Interviewer: This site on a DUF1918 domain-containing protein mixes charged side chains with prolines and other nonpolar groups, many in loops. How does an antibody cover the greasy parts while giving the polar ones partners?

The target is: MFQAGDEVRITSCEDDPRATGRTGRIVDEVPPGPLTGGRWTVNGISLFIGPALCHTHELRKTGRRRPR

The starting antibody Fv is: VH: EVQLVQSGAEVKKPGESLKISCKGSGYFFPYYFIGWVRQMPGKGLEWMGDIFPAHSFTYYSEKFKVQVTISADKSISTAYLQWSSLKASDTAMYYCARIERKMDFAMDYWGQGTLVTVSS VL: DIVMTQTPLSLSVTPGQPASISCRSSQSLLDSGGYTFLHWYLQKPGQSPQLLIYEASKRAEGVPDRFSGSGSGTDFTLKISRVEAEDVGVYYCMQTLQMPYTFGQGTKVEIK

Predicted structure:
Amino acid sequence: MFQAGDEVRITSCEDDPRATGRTGRIVDEVPPGPLTGGRWTVNGISLFIGPALCHTHELRKTGRRRPR
Amino acid sequence: EVQLVQSGAEVKKPGESLKISCKGSGYFFPYYFIGWVRQMPGKGLEWMGDIFPAHSFTYYSEKFKVQVTISADKSISTAYLQWSSLKASDTAMYYCARIERKMDFAMDYWGQGTLVTVSS
Amino acid sequence: DIVMTQTPLSLSVTPGQPASISCRSSQSLLDSGGYTFLHWYLQKPGQSPQLLIYEASKRAEGVPDRFSGSGSGTDFTLKISRVEAEDVGVYYCMQTLQMPYTFGQGTKVEIK
């Protein structure tokens, strides 16, 4: 669904409420395990918080493409 | 069960380097922050920084940013705190702690601490 | 940086009596989603800190119900309804609303 580097808006974030409403970039999909549930690692959210682990339904692509 | 086991006490001289460790077990280590907390003798707790081991994303308190390096080796579930040149003022107890996202980033499990003594 | 201020810094309590510890933050710890990023820890003599209360009022696993937390915004309180000998130690509040995460100075609780 997502690729590393995709810019996303975090529409909700169960994992880290501080991230809700912000944008970030997809890093990877979290592997199956204790944190399973189809979560994505999203970073670059702000200077005050680290990466958030967001469900697919909590994210929306912004439609922007990163310069290569 | 979740455990964080730290390396043993260290006695060092000013100018020496040091790397202390924190090994996590009983949980999926790479996707939980590990924080480092300093407690100087007779003093309170200070957050030094943390690391997200899956990608080695590291965050520092500005006070400690140039004084220490935080790192991790996720293949052995271990985080590290290191100094290139110790000072007497680095004498303290150092704790690692797991940061639990579901508890709004509270530190739910703590290592036993590593006492670092730096004296001339 | 968010400054966390605890009062009192030291407390001597007769066994079985209540204790109350205040923690004030230099800015609100309530985020836009309604969550409060304030936690309490106890460090017993010679031990690592342990989590007591998270999100201002939620008891961690295994914490007796004589411990309770309350407050919102900038003013928070930890109460021990009946202090026992095992409750001796230093209590810290901590904020995680934003990095750098910060602790209060600690409140030492002793039995008299």

Designer: We can compare each mutation with the template, the best design so far, numbering each chain sequentially. All structures and binding effects here are inferred by computation rather than observed.

Interviewer: What does light glutamine 98 to glutamate do?

Designer: It ranks about the same, so the template stays. Either side chain in CDR-L3 rests against target Phe48, suggesting that this contact tolerates a charge.

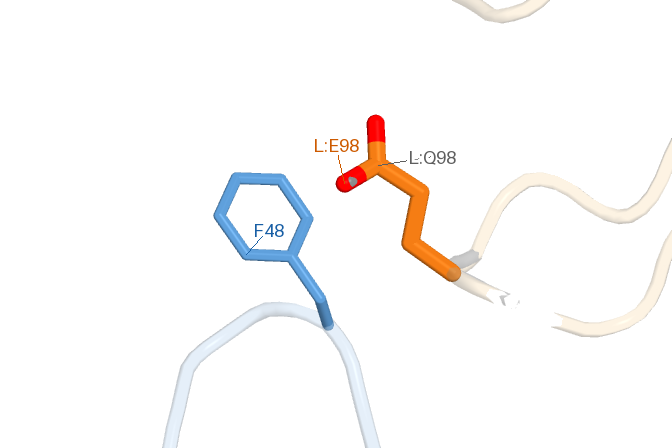
Light glutamine 98 to glutamate beside target Phe48, with the old side chain gray, the new orange and target residues blue. The close-ups each come from a single predicted structure, whose polar contacts are dashed; the description keeps to bonds found in a majority of the models.

Interviewer: And heavy tyrosine 31 to arginine?

Designer: That ranks worse. In CDR-H1, the tyrosine hydrogen-bonds to target Asp28 and packs against Val30, Pro31, Leu35 and Leu53. Arginine could pair with an aspartate but may suit those nonpolar neighbors poorly; it has no reliable modelled placement.

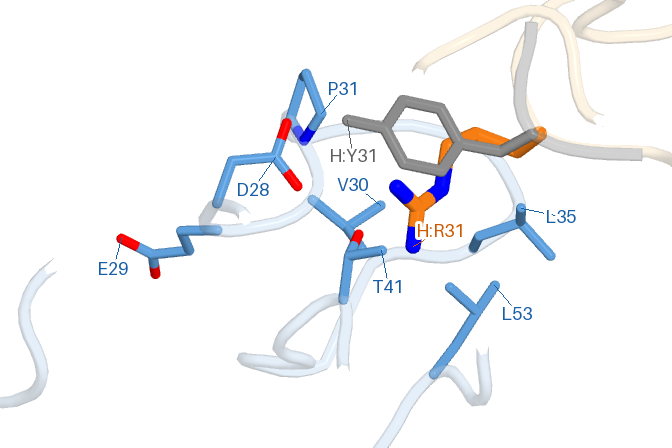
Heavy tyrosine 31 to arginine, overlaid on the template's pose near target Asp28, Val30 and Leu53.

Interviewer: What about light phenylalanine 37 to leucine?

Designer: The variant ranks worse. This CDR-L1 ring lies against target Pro17 and Arg18. Leucine's position is uncertain, but it lacks the flat face that probably suits both.

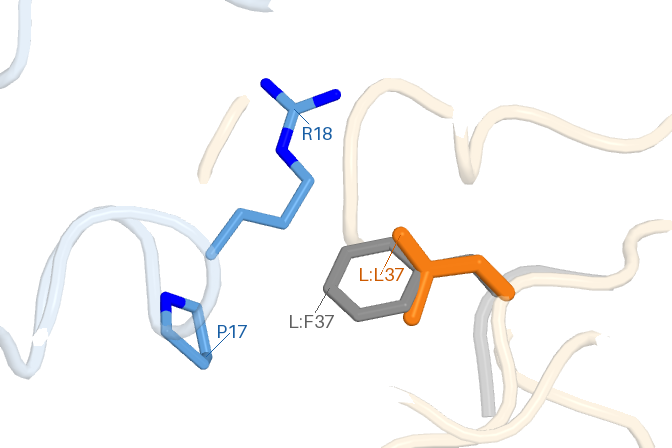
Light phenylalanine 37 to leucine, overlaid on the template's pose beside target Pro17 and Arg18.

Interviewer: Heavy aspartate 104 to glutamate?

Designer: It ranks worse. The CDR-H3 aspartate only grazes target Pro17, and the longer glutamate cannot be placed reliably. The contacts do not explain this result.

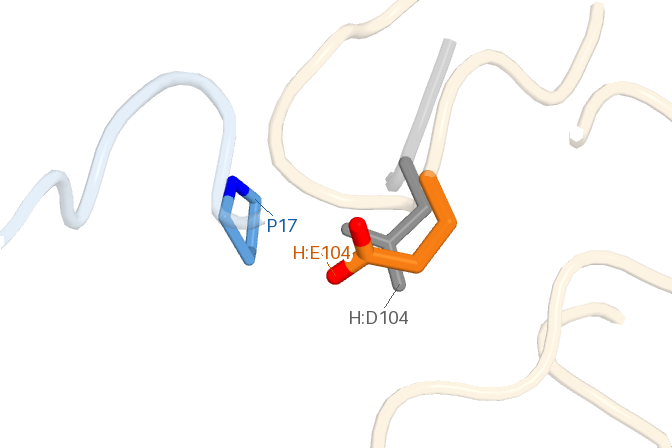
Heavy aspartate 104 to glutamate near target Pro17.

Interviewer: How does heavy phenylalanine 57 to leucine fare?

Designer: Worse than the template. From CDR-H2, phenylalanine spans target Val27, Asn43 and Pro51. Leucine may be too small to cover that patch, though its contacts are unresolved.

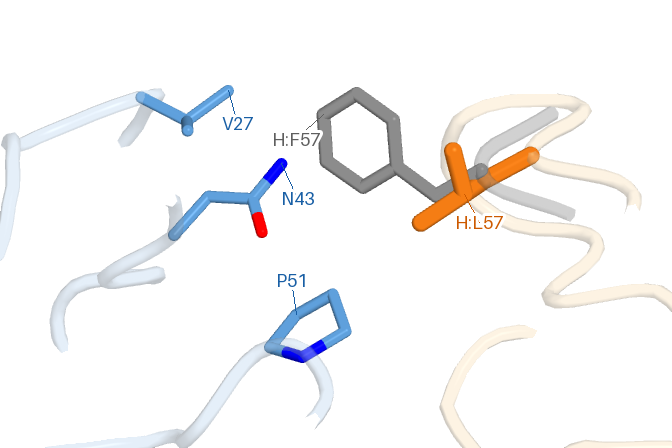
Heavy phenylalanine 57 to leucine with target Val27, Asn43 and Pro51.

Interviewer: And heavy phenylalanine 52 to leucine, in the same loop?

Designer: This trial ranks worse. The ring sits against target Pro51, and aromatic faces often pair well with proline. Leucine presumably gives that up, although its pose is unclear.

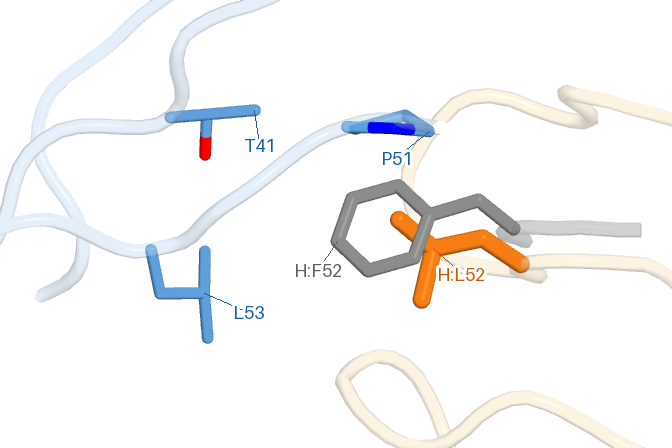
Heavy phenylalanine 52 to leucine near target Thr41, Pro51 and Leu53.

Interviewer: What happens with heavy arginine 101 to isoleucine?

Designer: The design ranks worse. This CDR-H3 arginine forms a salt bridge with target Asp15, hydrogen-bonds to the Pro51 backbone and packs against Asp15 and Leu53. Isoleucine has no dependable placement, and its side chain can supply neither polar interaction, a likely cost.

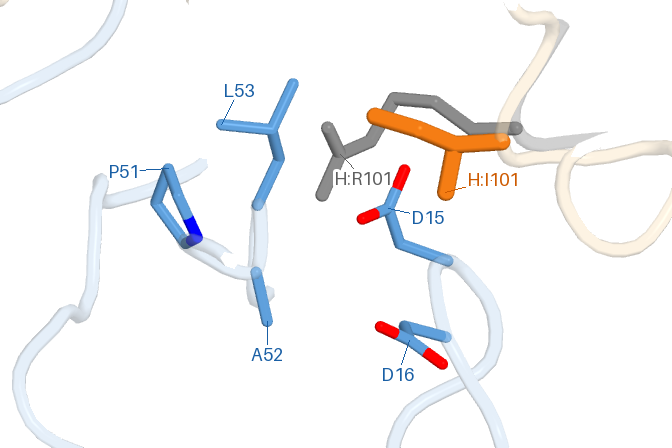
Heavy arginine 101 to isoleucine, overlaid on the template's pose near target Asp15, Pro51 and Leu53.

Interviewer: Heavy tyrosine 59 to threonine?

Designer: Threonine ranks worse. The CDR-H2 tyrosine hydrogen-bonds to target Asn43 while covering Gly50 and Pro51. Threonine keeps a hydroxyl but probably lacks the reach; where it sits is uncertain.

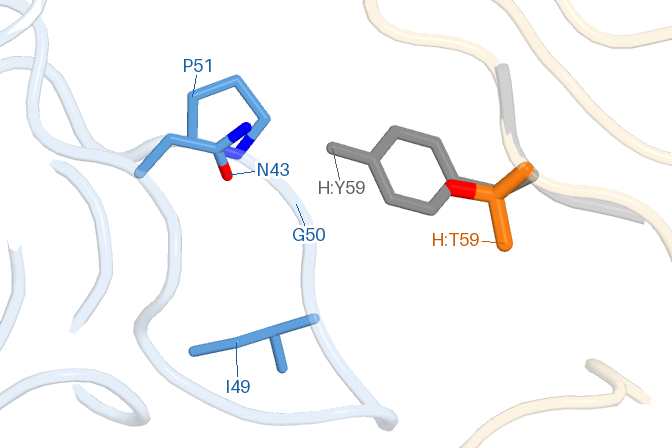
Heavy tyrosine 59 to threonine, overlaid on the template's pose near target Asn43, Gly50 and Pro51.

Interviewer: What about light tyrosine 35 to histidine?

Designer: It ranks better and becomes the template. Both rings meet target Pro17 from CDR-L1, so the contacts leave the preference for the smaller one unexplained.

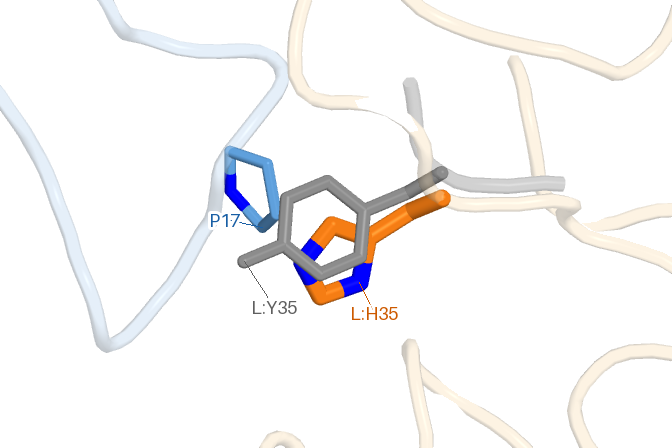
Light tyrosine 35 to histidine beside target Pro17.

Interviewer: And light aspartate 31 to leucine?

Designer: That ranks better and is carried forward. Aspartate in CDR-L1 only brushes target Pro17 and Arg18, whereas leucine packs against both, plausibly because it suits the proline ring and arginine's hydrocarbon stem. Elsewhere, heavy Tyr31 loses contact with target Leu53, heavy Tyr32 leaves target Leu35, and heavy Lys102 approaches the similarly charged target Arg39.

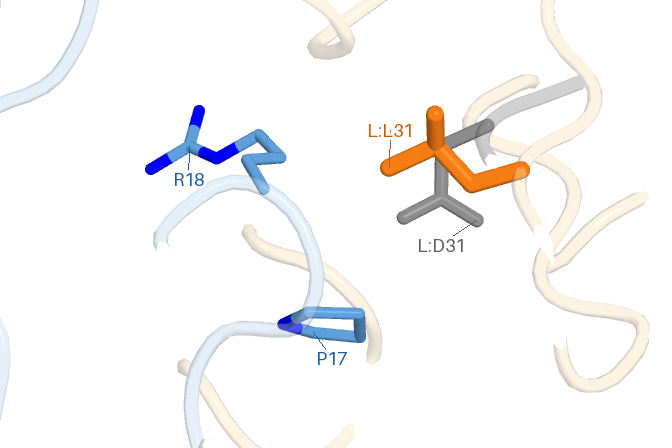
Light aspartate 31 to leucine with target Pro17 and Arg18.

Interviewer: How does heavy tyrosine 31 to valine compare?

Designer: It ranks far worse. In this template, tyrosine hydrogen-bonds to target Asp28 and rests on Val30, while valine merely skims Val30 and Leu53. Losing both reach and hydroxyl probably outweighs a new contact between heavy His55 and target Thr41.

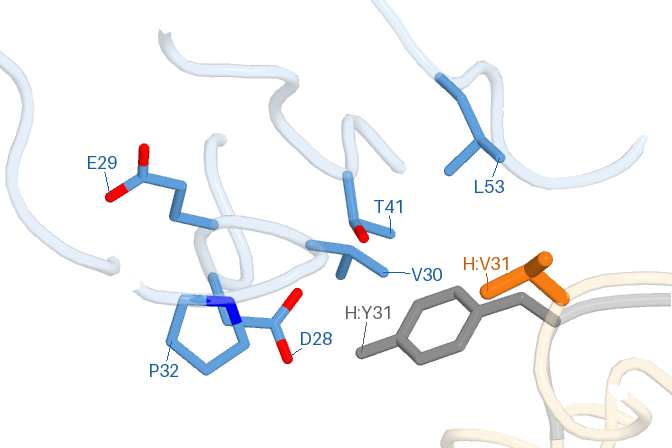
Heavy tyrosine 31 to valine near target Asp28, Val30 and Leu53.

Interviewer: Heavy phenylalanine 52 to glycine?

Designer: Glycine ranks far worse. No trustworthy pose emerges, and no side chain remains to cover target Pro51. Together with the leucine trial, this suggests that the position needs a broad ring, though glycine may also loosen the loop.

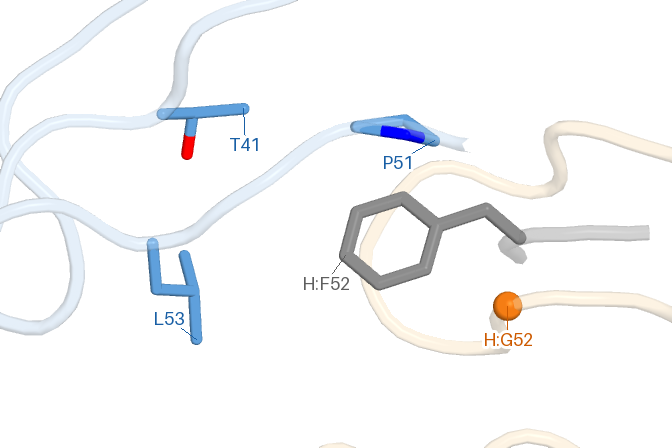
Heavy phenylalanine 52 to glycine near target Thr41, Pro51 and Leu53.

Interviewer: What does heavy histidine 55 to asparagine do?

Designer: The mutation ranks worse. Both CDR-H2 residues hydrogen-bond to target Asp28, but only histidine also packs against Val27 and Asp28, so the bond alone seems insufficient. Meanwhile, light Phe37 loses target Pro17, heavy Tyr31 regains target Leu53, and heavy Lys102 is no longer near target Arg39.

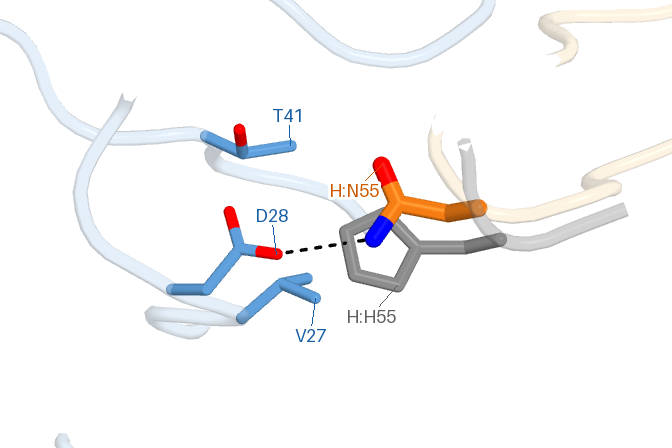
Heavy histidine 55 to asparagine with target Val27, Asp28 and Thr41.

Interviewer: And light tyrosine 101 to aspartate?

Designer: It ranks worse. The CDR-L3 tyrosine hydrogen-bonds to target Arg18; aspartate, despite its complementary charge, holds no lasting contact and is probably too short. Light Leu97 gains packing and a backbone hydrogen bond with that arginine, heavy Tyr31 regains target Leu53, and heavy Lys102 parts from target Arg39, apparently without compensating.

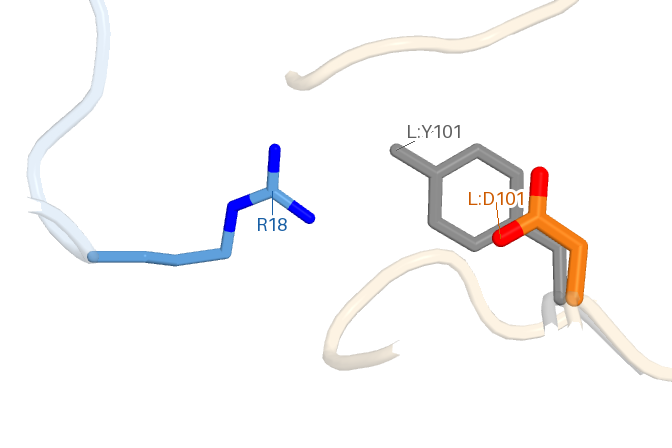
Light tyrosine 101 to aspartate near target Arg18.

Interviewer: Heavy phenylalanine 57 to methionine?

Designer: Methionine ranks worse. It still meets target Val27, Asn43 and Pro51, and heavy Tyr32 recovers target Leu35, so the contacts offer no clear reason. Since leucine also ranks worse here, a rigid, flat ring may fit best.

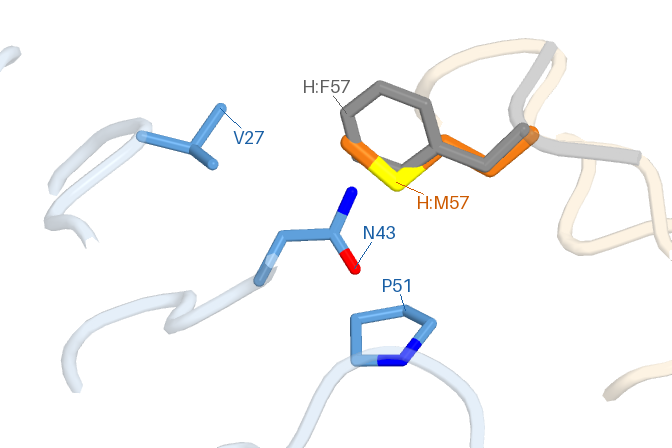
Heavy phenylalanine 57 to methionine with target Val27, Asn43 and Pro51.

Interviewer: What about heavy phenylalanine 33 to serine?

Designer: This ranks better and joins the template. The CDR-H1 ring lies against target Gly50 and Pro51, while serine makes no persistent target contact. Heavy Lys102 also ends up away from target Arg39. Less crowding or repulsion might help, but those charges separate in some worse variants too, so the cause is uncertain.

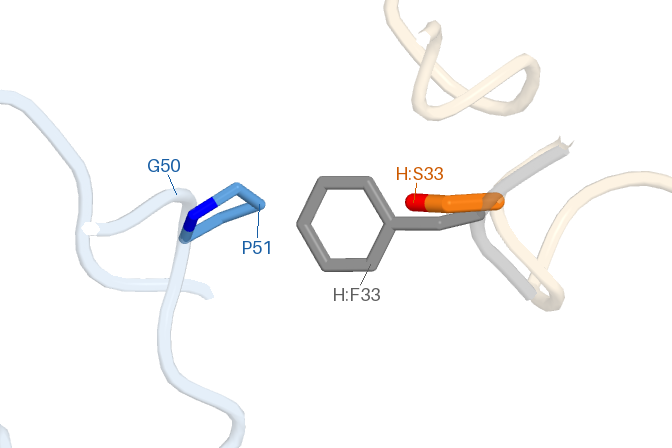
Heavy phenylalanine 33 to serine near target Gly50 and Pro51.

Interviewer: Which design is best overall?

Designer: The one combining light tyrosine 35 to histidine, light aspartate 31 to leucine and heavy phenylalanine 33 to serine. It ranks far better than the start, and its interface is predicted with confidence.

Its sequence is: VH: EVQLVQSGAEVKKPGESLKISCKGSGYFFPYYSIGWVRQMPGKGLEWMGDIFPAHSFTYYSEKFKVQVTISADKSISTAYLQWSSLKASDTAMYYCARIERKMDFAMDYWGQGTLVTVSS VL: DIVMTQTPLSLSVTPGQPASISCRSSQSLLLSGGHTFLHWYLQKPGQSPQLLIYEASKRAEGVPDRFSGSGSGTDFTLKISRVEAEDVGVYYCMQTLQMPYTFGQGTKVEIK

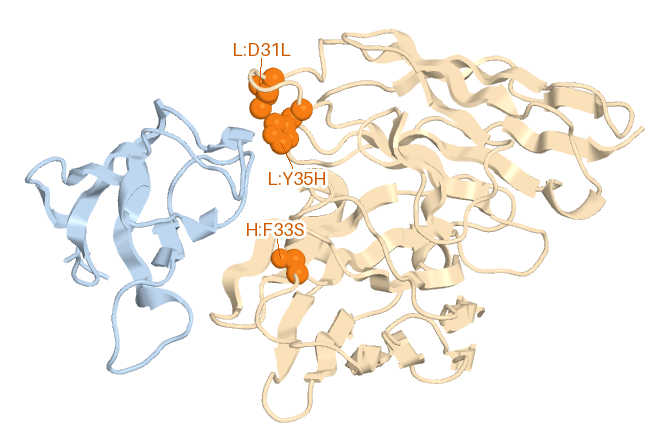
The final complex, with the target pale blue, the binder pale orange and side chains that differ from the start as orange spheres.

Interviewer: So what does this target want from a binder?

Designer: The predictions favor rings around target Pro51, supplied by heavy Phe52, Phe57 and Tyr59, the last also hydrogen-bonding to target Asn43. Heavy His55 combines packing on target Val27 with a hydrogen bond to Asp28. Heavy position 31 favors tyrosine, which covers target Val30 and Leu53 in the final model, and heavy Arg101 provides a long, positive partner for target Asp15.

Around target Pro17 and Arg18, the predictions favor nonpolar light Leu31, the rings of light His35 and Phe37, and the far-reaching hydroxyl of light Tyr101. Heavy Phe105 and the backbone of light Thr96 also meet that arginine, and light Met99 pairs backbones with target Phe48, though no trial tests those positions.

They disfavor trading these rings for aliphatic or small side chains, or introducing a charge simply because its opposite lies nearby. Yet a contact alone does not justify bulk: at heavy position 33, they prefer a small serine to a ring that touches the target.